# Tuning a minibinder against the beta-barrel assembly-enhancing protease

The target is the beta-barrel assembly-enhancing protease from the Rhizobium/Agrobacterium group.

Target sequence: MIEKLLKMLEDGKDAPLLRFSLAKALMAARQFDDAAQHLREAVHQDPDYSAAWAALGECLMHLGDDDGAIAAWTEGSAVAMKKGDIQAKRQMDVRLRRAQSRRLNNAS

Starting minibinder: SSREELIERLRKVAKEIIEEAKKEEDPELSMLERFFKYVEKNKISHGDAAIFFDVLREVYREQ

Modelled complex:
Amino acid sequence: MIEKLLKMLEDGKDAPLLRFSLAKALMAARQFDDAAQHLREAVHQDPDYSAAWAALGECLMHLGDDDGAIAAWTEGSAVAMKKGDIQAKRQMDVRLRRAQSRRLNNAS
Amino acid sequence: SSREELIERLRKVAKEIIEEAKKEEDPELSMLERFFKYVEKNKISHGDAAIFFDVLREVYREQ
Repeated sequence: MIEKLLKMLEDGKDAPLLRFSLAKALMAARQFDDAAQHLREAVHQDPDYSAAWAALGECLMHLGDDDGAIAAWTEGSAVAMKKGDIQAKRQMDVRLRRAQSRRLNNAS
Repeated sequence: SSREELIERLRKVAKEIIEEAKKEEDPELSMLERFFKYVEKNKISHGDAAIFFDVLREVYREQ
């Protein structure tokens, strides 16, 4: 699946949903650094893509980048609120609070 | 239940996409191309398309 999605990307079918779909497949394969790179491009192409922000924060948590995850979920929560997607906002706010708590415990 | 009804409808569409894709030389590539065309044609939101992709992957694995 990853190989076919990469081929579509190389064939010039670059779009936020393609980048997101590729990142989801990479995450399932536990390739979180590669997934994060595609998700950054997805949110660059469409900053209102709440699901892509949520997935980016997830990848950054797996990579141990708490500051990056907090930034991604903060932006994603704000976008979800602007779009009226209350469920997505609530999910990211929970993850955001957990990441903030983890960073605080590690900073002591 | 409304969410459950959506997922069941998406599974049905996913099976149809995969069945048609299996008739092609590269079924996995055809399935992905058909998925993206379906999402665009039906103006499915990014949020629903994410659910649909997860369903598509699950159904594809089952076969």

Every structure and binding outcome here is a computed prediction, not a measurement.

## Helices 2 and 3 of the binder

Q: By your best estimate, do the binder mutations His46Ser and Arg61Ala strengthen, weaken or preserve binding?

A: They strengthen it, by this estimate, and the variant becomes the parent sequence, the base for further mutations until a better one replaces it. In helix 3, Ser46 still rests against target Tyr49 but gives up histidine's hydrogen bond to target Asp46. Binder position 61 has no lasting contact before or after, so the contacts do not explain the gain.

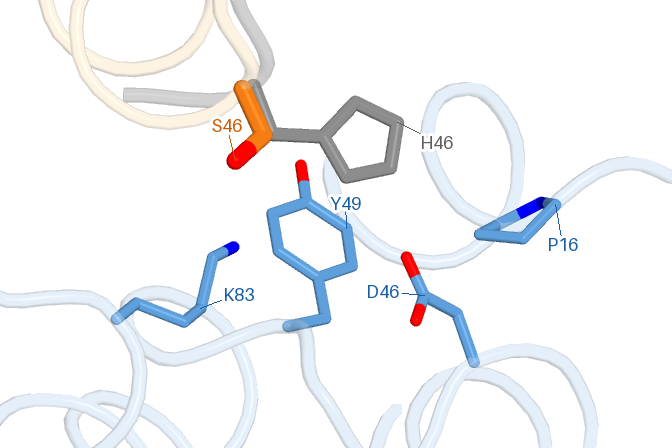
His46Ser, with the old side chain gray, the new one orange, and target Pro16, Asp46, Tyr49 and Lys83 blue. These views use one predicted model apiece and draw its polar contacts as dashes; some don't hold up in repeat predictions, and the text doesn't count them.

Q: Predict the direction in which Glu28Leu, Glu33Asp and Arg57Trp shift affinity.

A: Downward; predicted affinity drops sharply, and no reliable complex emerges. In the parent sequence, Glu28 hydrogen-bonds to the backbone of target Met1, Glu33 forms a salt bridge with target Lys13, and Arg57 lies against target Met1. Leucine's side chain cannot hydrogen-bond, aspartate has less reach, and tryptophan adds bulk, so any of the three could contribute.

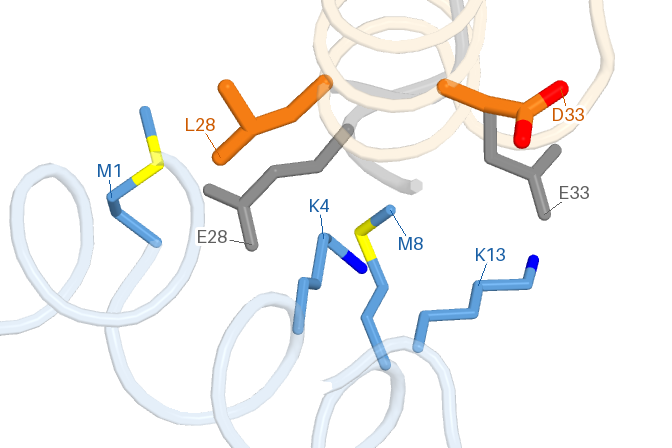
Glu28Leu and Glu33Asp beside target Met1, Lys4, Met8 and Lys13.

Q: Do Phe36Trp, Ala49Glu and Asp54Phe weaken binding?

A: Yes, predicted binding is far weaker, with no dependable placement of the binder. Its Phe36 normally sits among target Leu5, Met8, Leu17, Leu18 and Ser21, a largely hydrophobic patch that tryptophan may overfill. The variant also puts a charge where Ala49 meets target Leu17 and removes Asp54's salt bridge to target Lys24.

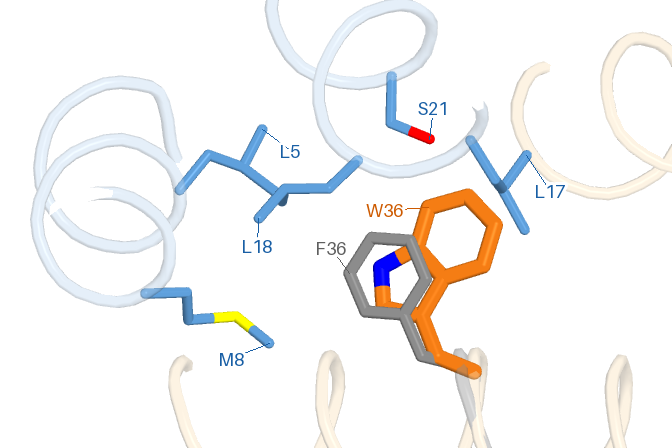
Phe36Trp laid onto the parent sequence's pose, with target Leu5, Met8, Leu17, Leu18 and Ser21.

Q: What do Phe36Tyr and Ser46Phe do to the strength of the complex?

A: They are predicted to weaken it. Binder Tyr36 keeps the hydrophobic contacts and hydrogen-bonds to target Ser21, while Phe46 still meets target Tyr49. The new bond may not repay the cost of burying a hydroxyl, or position 46 may disfavor a large ring.

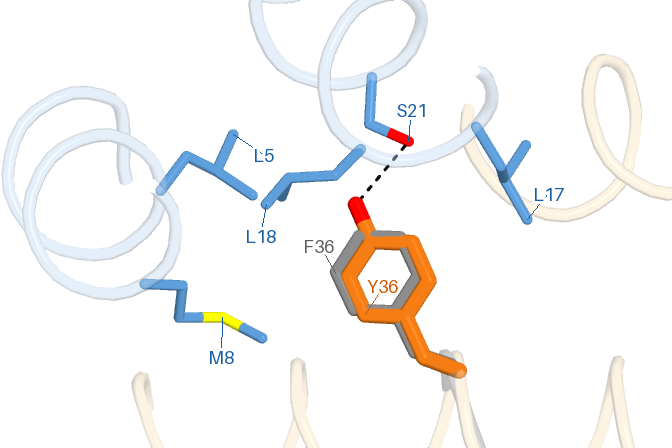
Phe36Tyr among target Leu5, Met8, Leu17, Leu18 and Ser21.

## Around the target's amino terminus

Q: Would you estimate that Met31Ala, Ile44Leu and Leu56Phe strengthen, weaken or preserve binding?

A: They strengthen predicted binding, and all three enter the parent sequence. Unlike leucine, Phe56 in helix 3 settles against target Met1, and binder Tyr60 joins it. Aromatic rings pair well with methionine, which plausibly explains the gain. Still, Met31Ala, which removes a glancing contact with the same methionine, and Ile44Leu, in a loop without steady contacts, may also contribute.

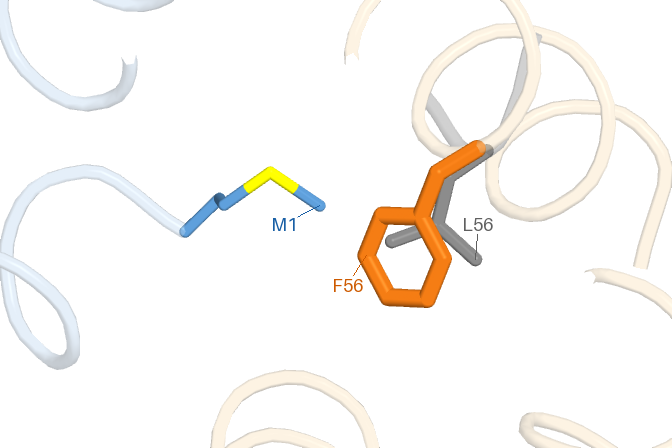
Leu56Phe next to target Met1.

Q: Which way do you predict Asp26Gln, Glu28Gln and Phe36Tyr move affinity?

A: Downward; computed affinity falls a long way. Neutral Gln26 loses the binder loop's salt bridge to target Lys4, and binder Leu29 also leaves that lysine. Gln28 preserves glutamate's contacts, and Tyr36 again bonds to target Ser21. Removing two negative charges near a lysine is a likely cost, though the tyrosine may share the blame.

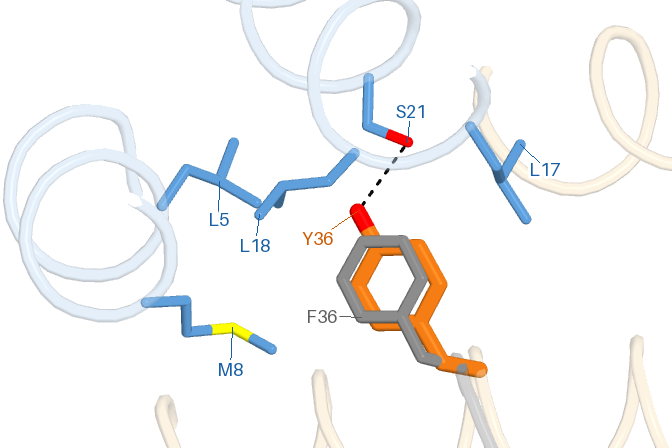
Phe36Tyr with target Ser21 and nearby Leu5, Met8, Leu17 and Leu18.

Q: Does combining Asp26Gln, Glu28Val and Asp54His weaken binding?

A: Yes, modelled binding is much weaker, and the binder sits differently. The salt bridges to target Lys4 and Lys24 disappear along with the hydrogen bond to target Met1, and the replacements only graze the target. Together, these acidic side chains appear to help orient the binder.

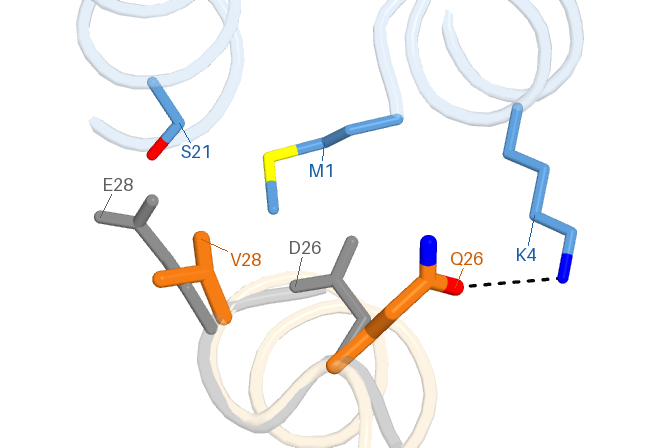
Glu28Val and Asp26Gln, with the old binder laid onto the new pose near target Met1, Lys4 and Ser21.

Q: What do Asp26His and Leu32Lys do to the strength of the complex?

A: They greatly weaken it in the prediction, which finds no trustworthy arrangement. Binder Leu32 ordinarily fits against target Met1, Lys4 and Leu5. Lysine would bring a positive charge into that greasy contact, close to target Lys4, just as His26 removes that residue's acidic partner.

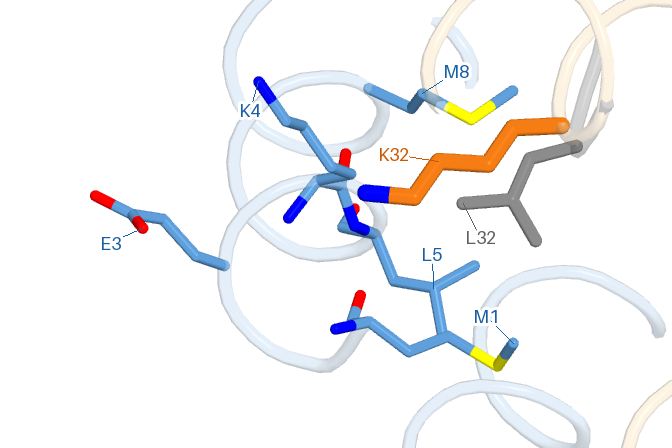
Leu32Lys laid onto the parent sequence's pose, with target Met1, Glu3, Lys4, Leu5 and Met8.

## The central hydrophobic surface

Q: What is your best estimate for Leu32Phe with Phe36Met: stronger, weaker or unchanged binding?

A: Weaker, by this estimate. Binder Phe32 reaches target Leu5, Met8, Leu18 and Ser21, taking over much of the old ring's territory, while Met36 holds only target Met8 and Leu17. Binder Leu29 and Arg57 lose target Lys4 and Met1, respectively. Moving the ring one turn along helix 2 seems to cover the center at the expense of the edge.

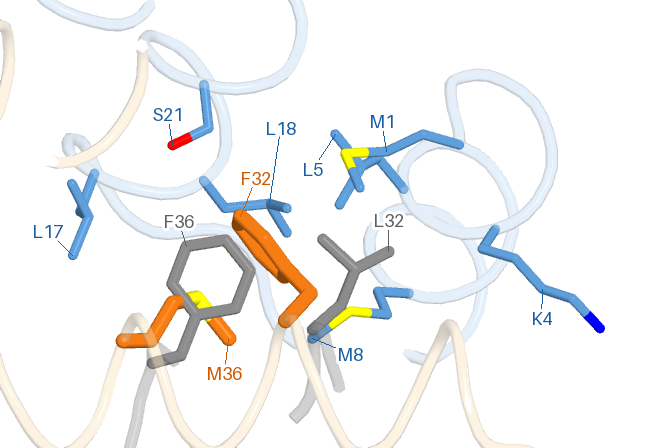
Leu32Phe and Phe36Met against target Met1, Lys4, Leu5, Met8, Leu17, Leu18 and Ser21.

Q: Predict how Phe36Trp and Phe53Gln shift affinity for the target.

A: Downward; expected affinity plunges, and the binder's position becomes uncertain. Its Phe53 normally spans target Met1, Ser21 and Lys24, offering a broad nonpolar face that glutamine lacks. Both variants containing Trp36 fare badly, but neither tests it alone.

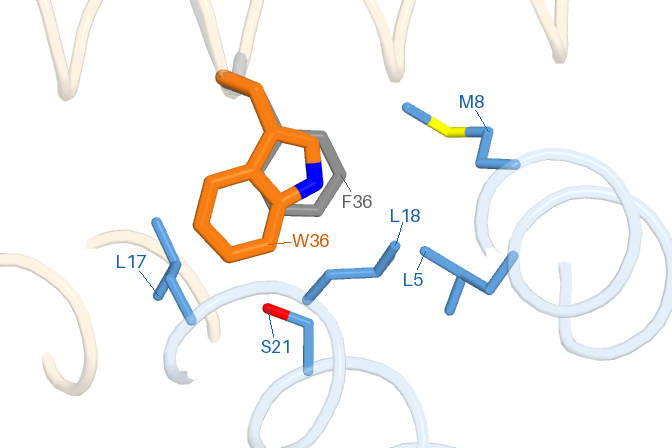
Phe36Trp superimposed on the parent sequence's pose beside target Leu5, Met8, Leu17, Leu18 and Ser21.

Q: Do Glu28Ala, Glu33Gln and Ala50Leu weaken binding?

A: Yes, severely in the prediction, leaving no convincing complex. Binder Ala28 cannot supply the side-chain hydrogen bond to target Met1, and Gln33 cannot form a salt bridge with target Lys13. Binder Ala50 already touches target Phe20, so leucine may also be too large there.

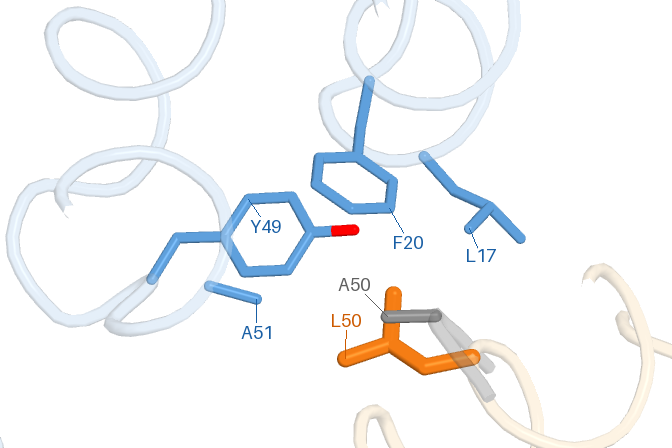
Ala50Leu near target Leu17, Phe20, Tyr49 and Ala51.

Q: How do Ser2Pro and Ala49Val affect the strength of the complex?

A: They are predicted to strengthen it greatly, and both join the parent sequence. Binder Val49 keeps alanine's contact with target Leu17 and adds target Phe20, suggesting that it fills spare hydrophobic space. Binder Ser46 gains a hydrogen bond to the backbone of target Ala51, and Phe53 reaches target Ala25, although Leu29 loses target Lys4. Pro2 in helix 1 has no steady contact, but an indirect benefit remains possible.

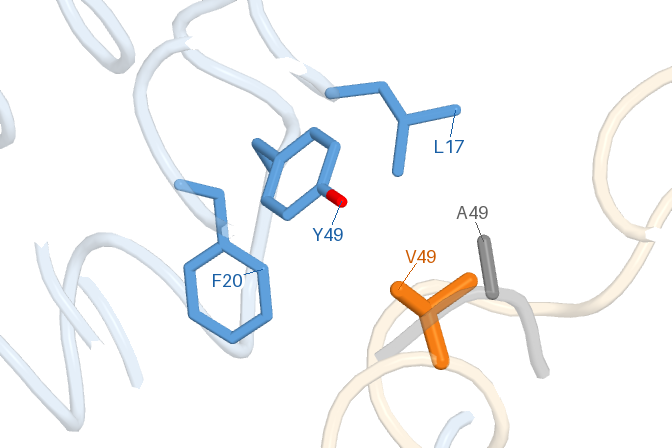
Ala49Val beside target Leu17, Phe20 and Tyr49.

## Helix 3 and the adjoining face of helix 2

Q: By your estimate, do Arg3Tyr, Glu40Ala and Ser46Asp strengthen, weaken or preserve binding?

A: They weaken predicted binding substantially. Binder Asp46 gains a salt bridge with target Lys83 but loses the bond to target Ala51, and Val49 leaves both target Leu17 and Phe20. Binder positions 3 and 40 have little or no contact to lose. The new charge pair may draw helix 3 out of its hydrophobic seat.

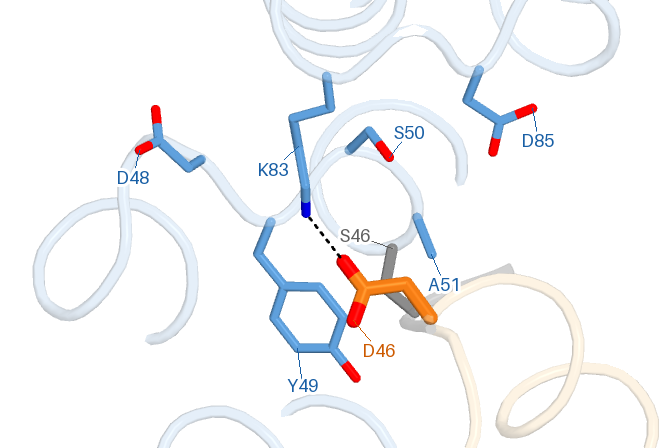
Ser46Asp with target residues including Tyr49, Ala51 and Lys83.

Q: In which direction do you expect Arg3Asn, Ala50Phe and Ile51His to shift affinity?

A: Downward; predicted affinity drops steeply. Binder Phe50 touches target Phe20 and Ala51, but Val49 loses target Leu17 and Phe53 loses target Ala25. Binder Asn3 and His51 merely brush the surface. A large ring at position 50 may wedge neighboring contacts apart.

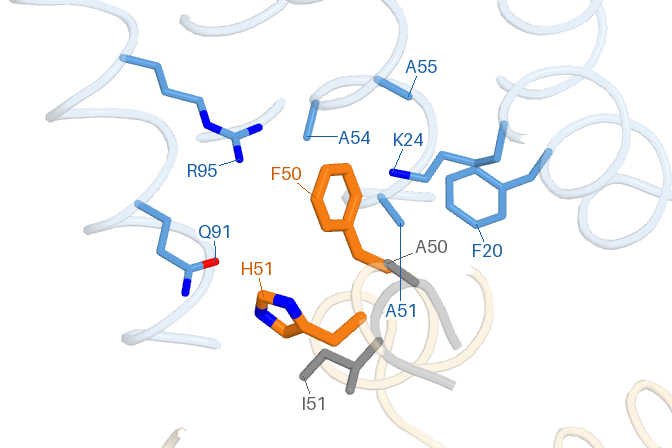
Ala50Phe and Ile51His with target residues including Phe20, Ala51 and Gln91.

Q: Is binding weakened by Asp26Gln, Phe36Val and Ala50Leu?

A: Yes, computed binding is far weaker, with no well-defined docking. Valine is probably too short to cover the patch around target Leu5 and Leu18 as binder Phe36 does. The variant also removes the charge paired with target Lys4 and risks crowding target Phe20, so the causes cannot be separated.

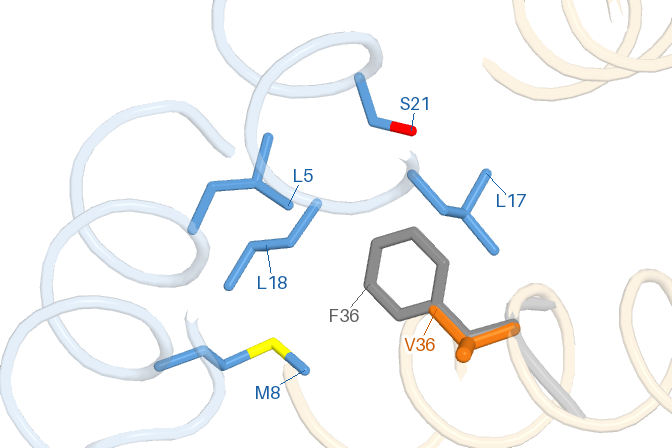
Phe36Val laid onto the parent sequence's pose among target Leu5, Met8, Leu17, Leu18 and Ser21.

Q: What do Ser46His, Phe56Leu and Arg57Met do to the strength of the complex?

A: They weaken the modelled complex markedly. Binder Leu56 retains target Met1, and Met57 finds target Lys24, Ala25 and Ala28. However, His46 lacks the bond to target Ala51, Val49 loses both hydrophobic partners, and Glu33 separates from target Lys13. The new packing apparently cannot make up for these losses.

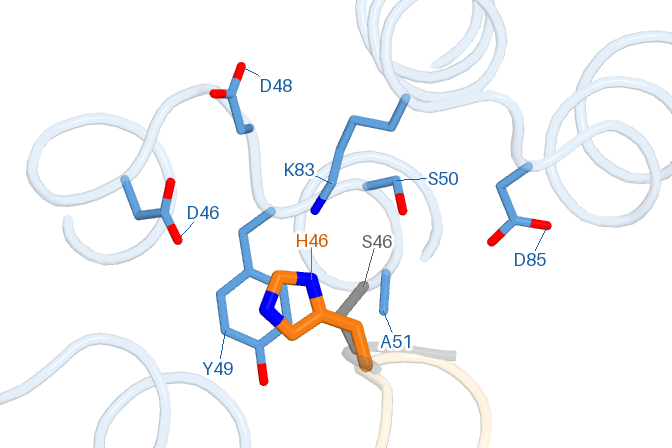
Ser46His with target residues including Asp46, Tyr49 and Ala51.

Q: Could you estimate whether Ser46Arg and Arg57Met strengthen, weaken or preserve binding?

A: They weaken it greatly, by this estimate. Binder Arg46 trades the bond to target Ala51 for a salt bridge with target Asp46, and Met57 lies against target Met1, Lys24 and Ala25. Binder Val49 loses target Phe20. As with aspartate and histidine, replacing serine coincides with poorer valine packing, suggesting that a small residue lets helix 3 sit closely.

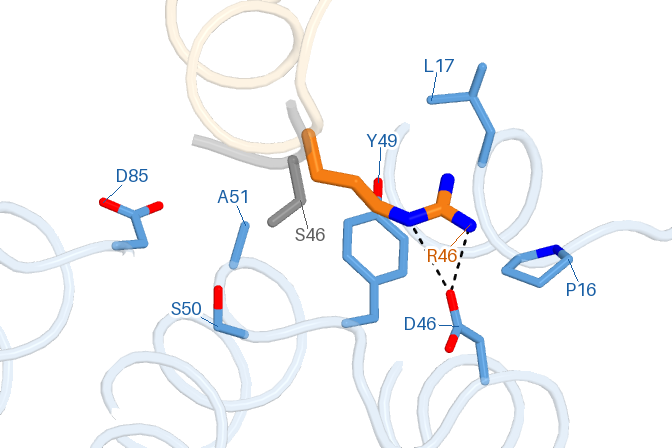
Ser46Arg with target residues including Leu17, Asp46, Tyr49 and Ala51.

Q: Predict the direction in which Phe35Glu and Phe36Arg shift affinity.

A: Downward; expected affinity falls sharply, and no credible bound structure results. Binder Phe35 only skims target Ser21 and may mainly support the binder's own fold. Arginine at position 36 would put a charge against the target's leucine-rich patch, where shedding water is likely costly.

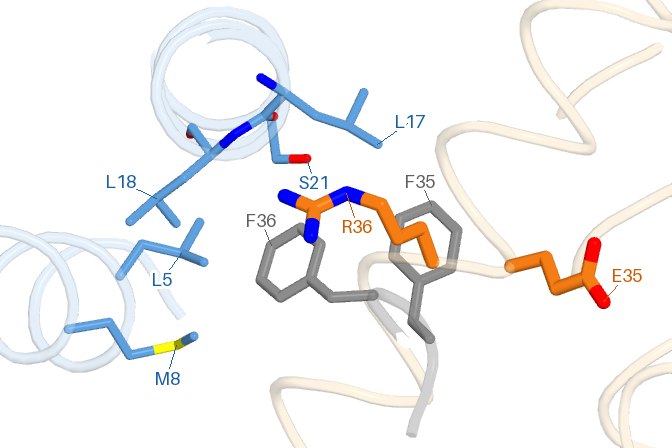
Phe36Arg and Phe35Glu laid onto the parent sequence's pose, with target Leu5, Met8, Leu17, Leu18 and Ser21.

## The whole interface

The best design is the variant that adds Ser2Pro and Ala49Val to Met31Ala, Ile44Leu, His46Ser, Leu56Phe and Arg61Ala. It is predicted to bind far better than the starting minibinder, with a confidently modelled interface.

Final sequence: SPREELIERLRKVAKEIIEEAKKEEDPELSALERFFKYVEKNKLSSGDVAIFFDVFREVYAEQ

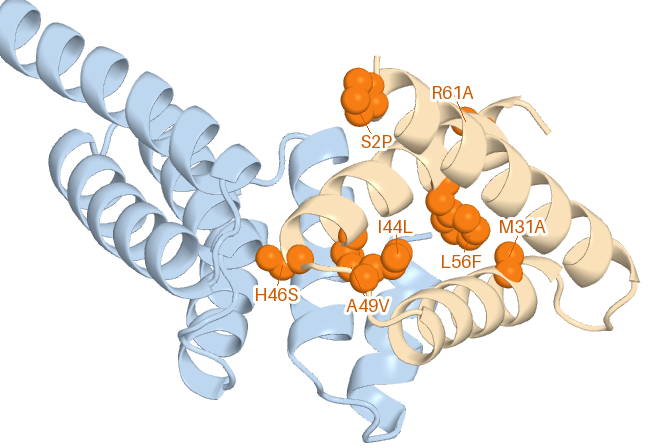
The final complex, with the target pale blue, the binder pale orange, and side chains that differ from the start as orange spheres.

The predictions favor a closely fitted hydrophobic center, though every variant combines mutations and individual preferences are therefore inferred. On binder helix 2, Leu29, Leu32, Phe36 and Val39 cover the patch formed by target Leu5, Met8, Leu17 and Leu18. On helix 3, medium-sized Val49 and small Ala50 suit target Phe20, while Ser46 bonds to the backbone of target Ala51. The binder's aromatic Phe53, Phe56 and Tyr60 gather with Arg57 around target Met1.

Around that center, the predictions favor acidic side chains: binder Asp26, Glu33 and Asp54 pair with target Lys4, Lys13 and Lys24, respectively, and Glu28 bonds to the backbone of target Met1. They disfavor variants that strip away these acids, put charges at binder positions 32, 36 or 49, replace Phe36 or Phe53, or enlarge Ser46 or Ala50. In these models, a new salt bridge is a poor trade when it comes with lost hydrophobic packing.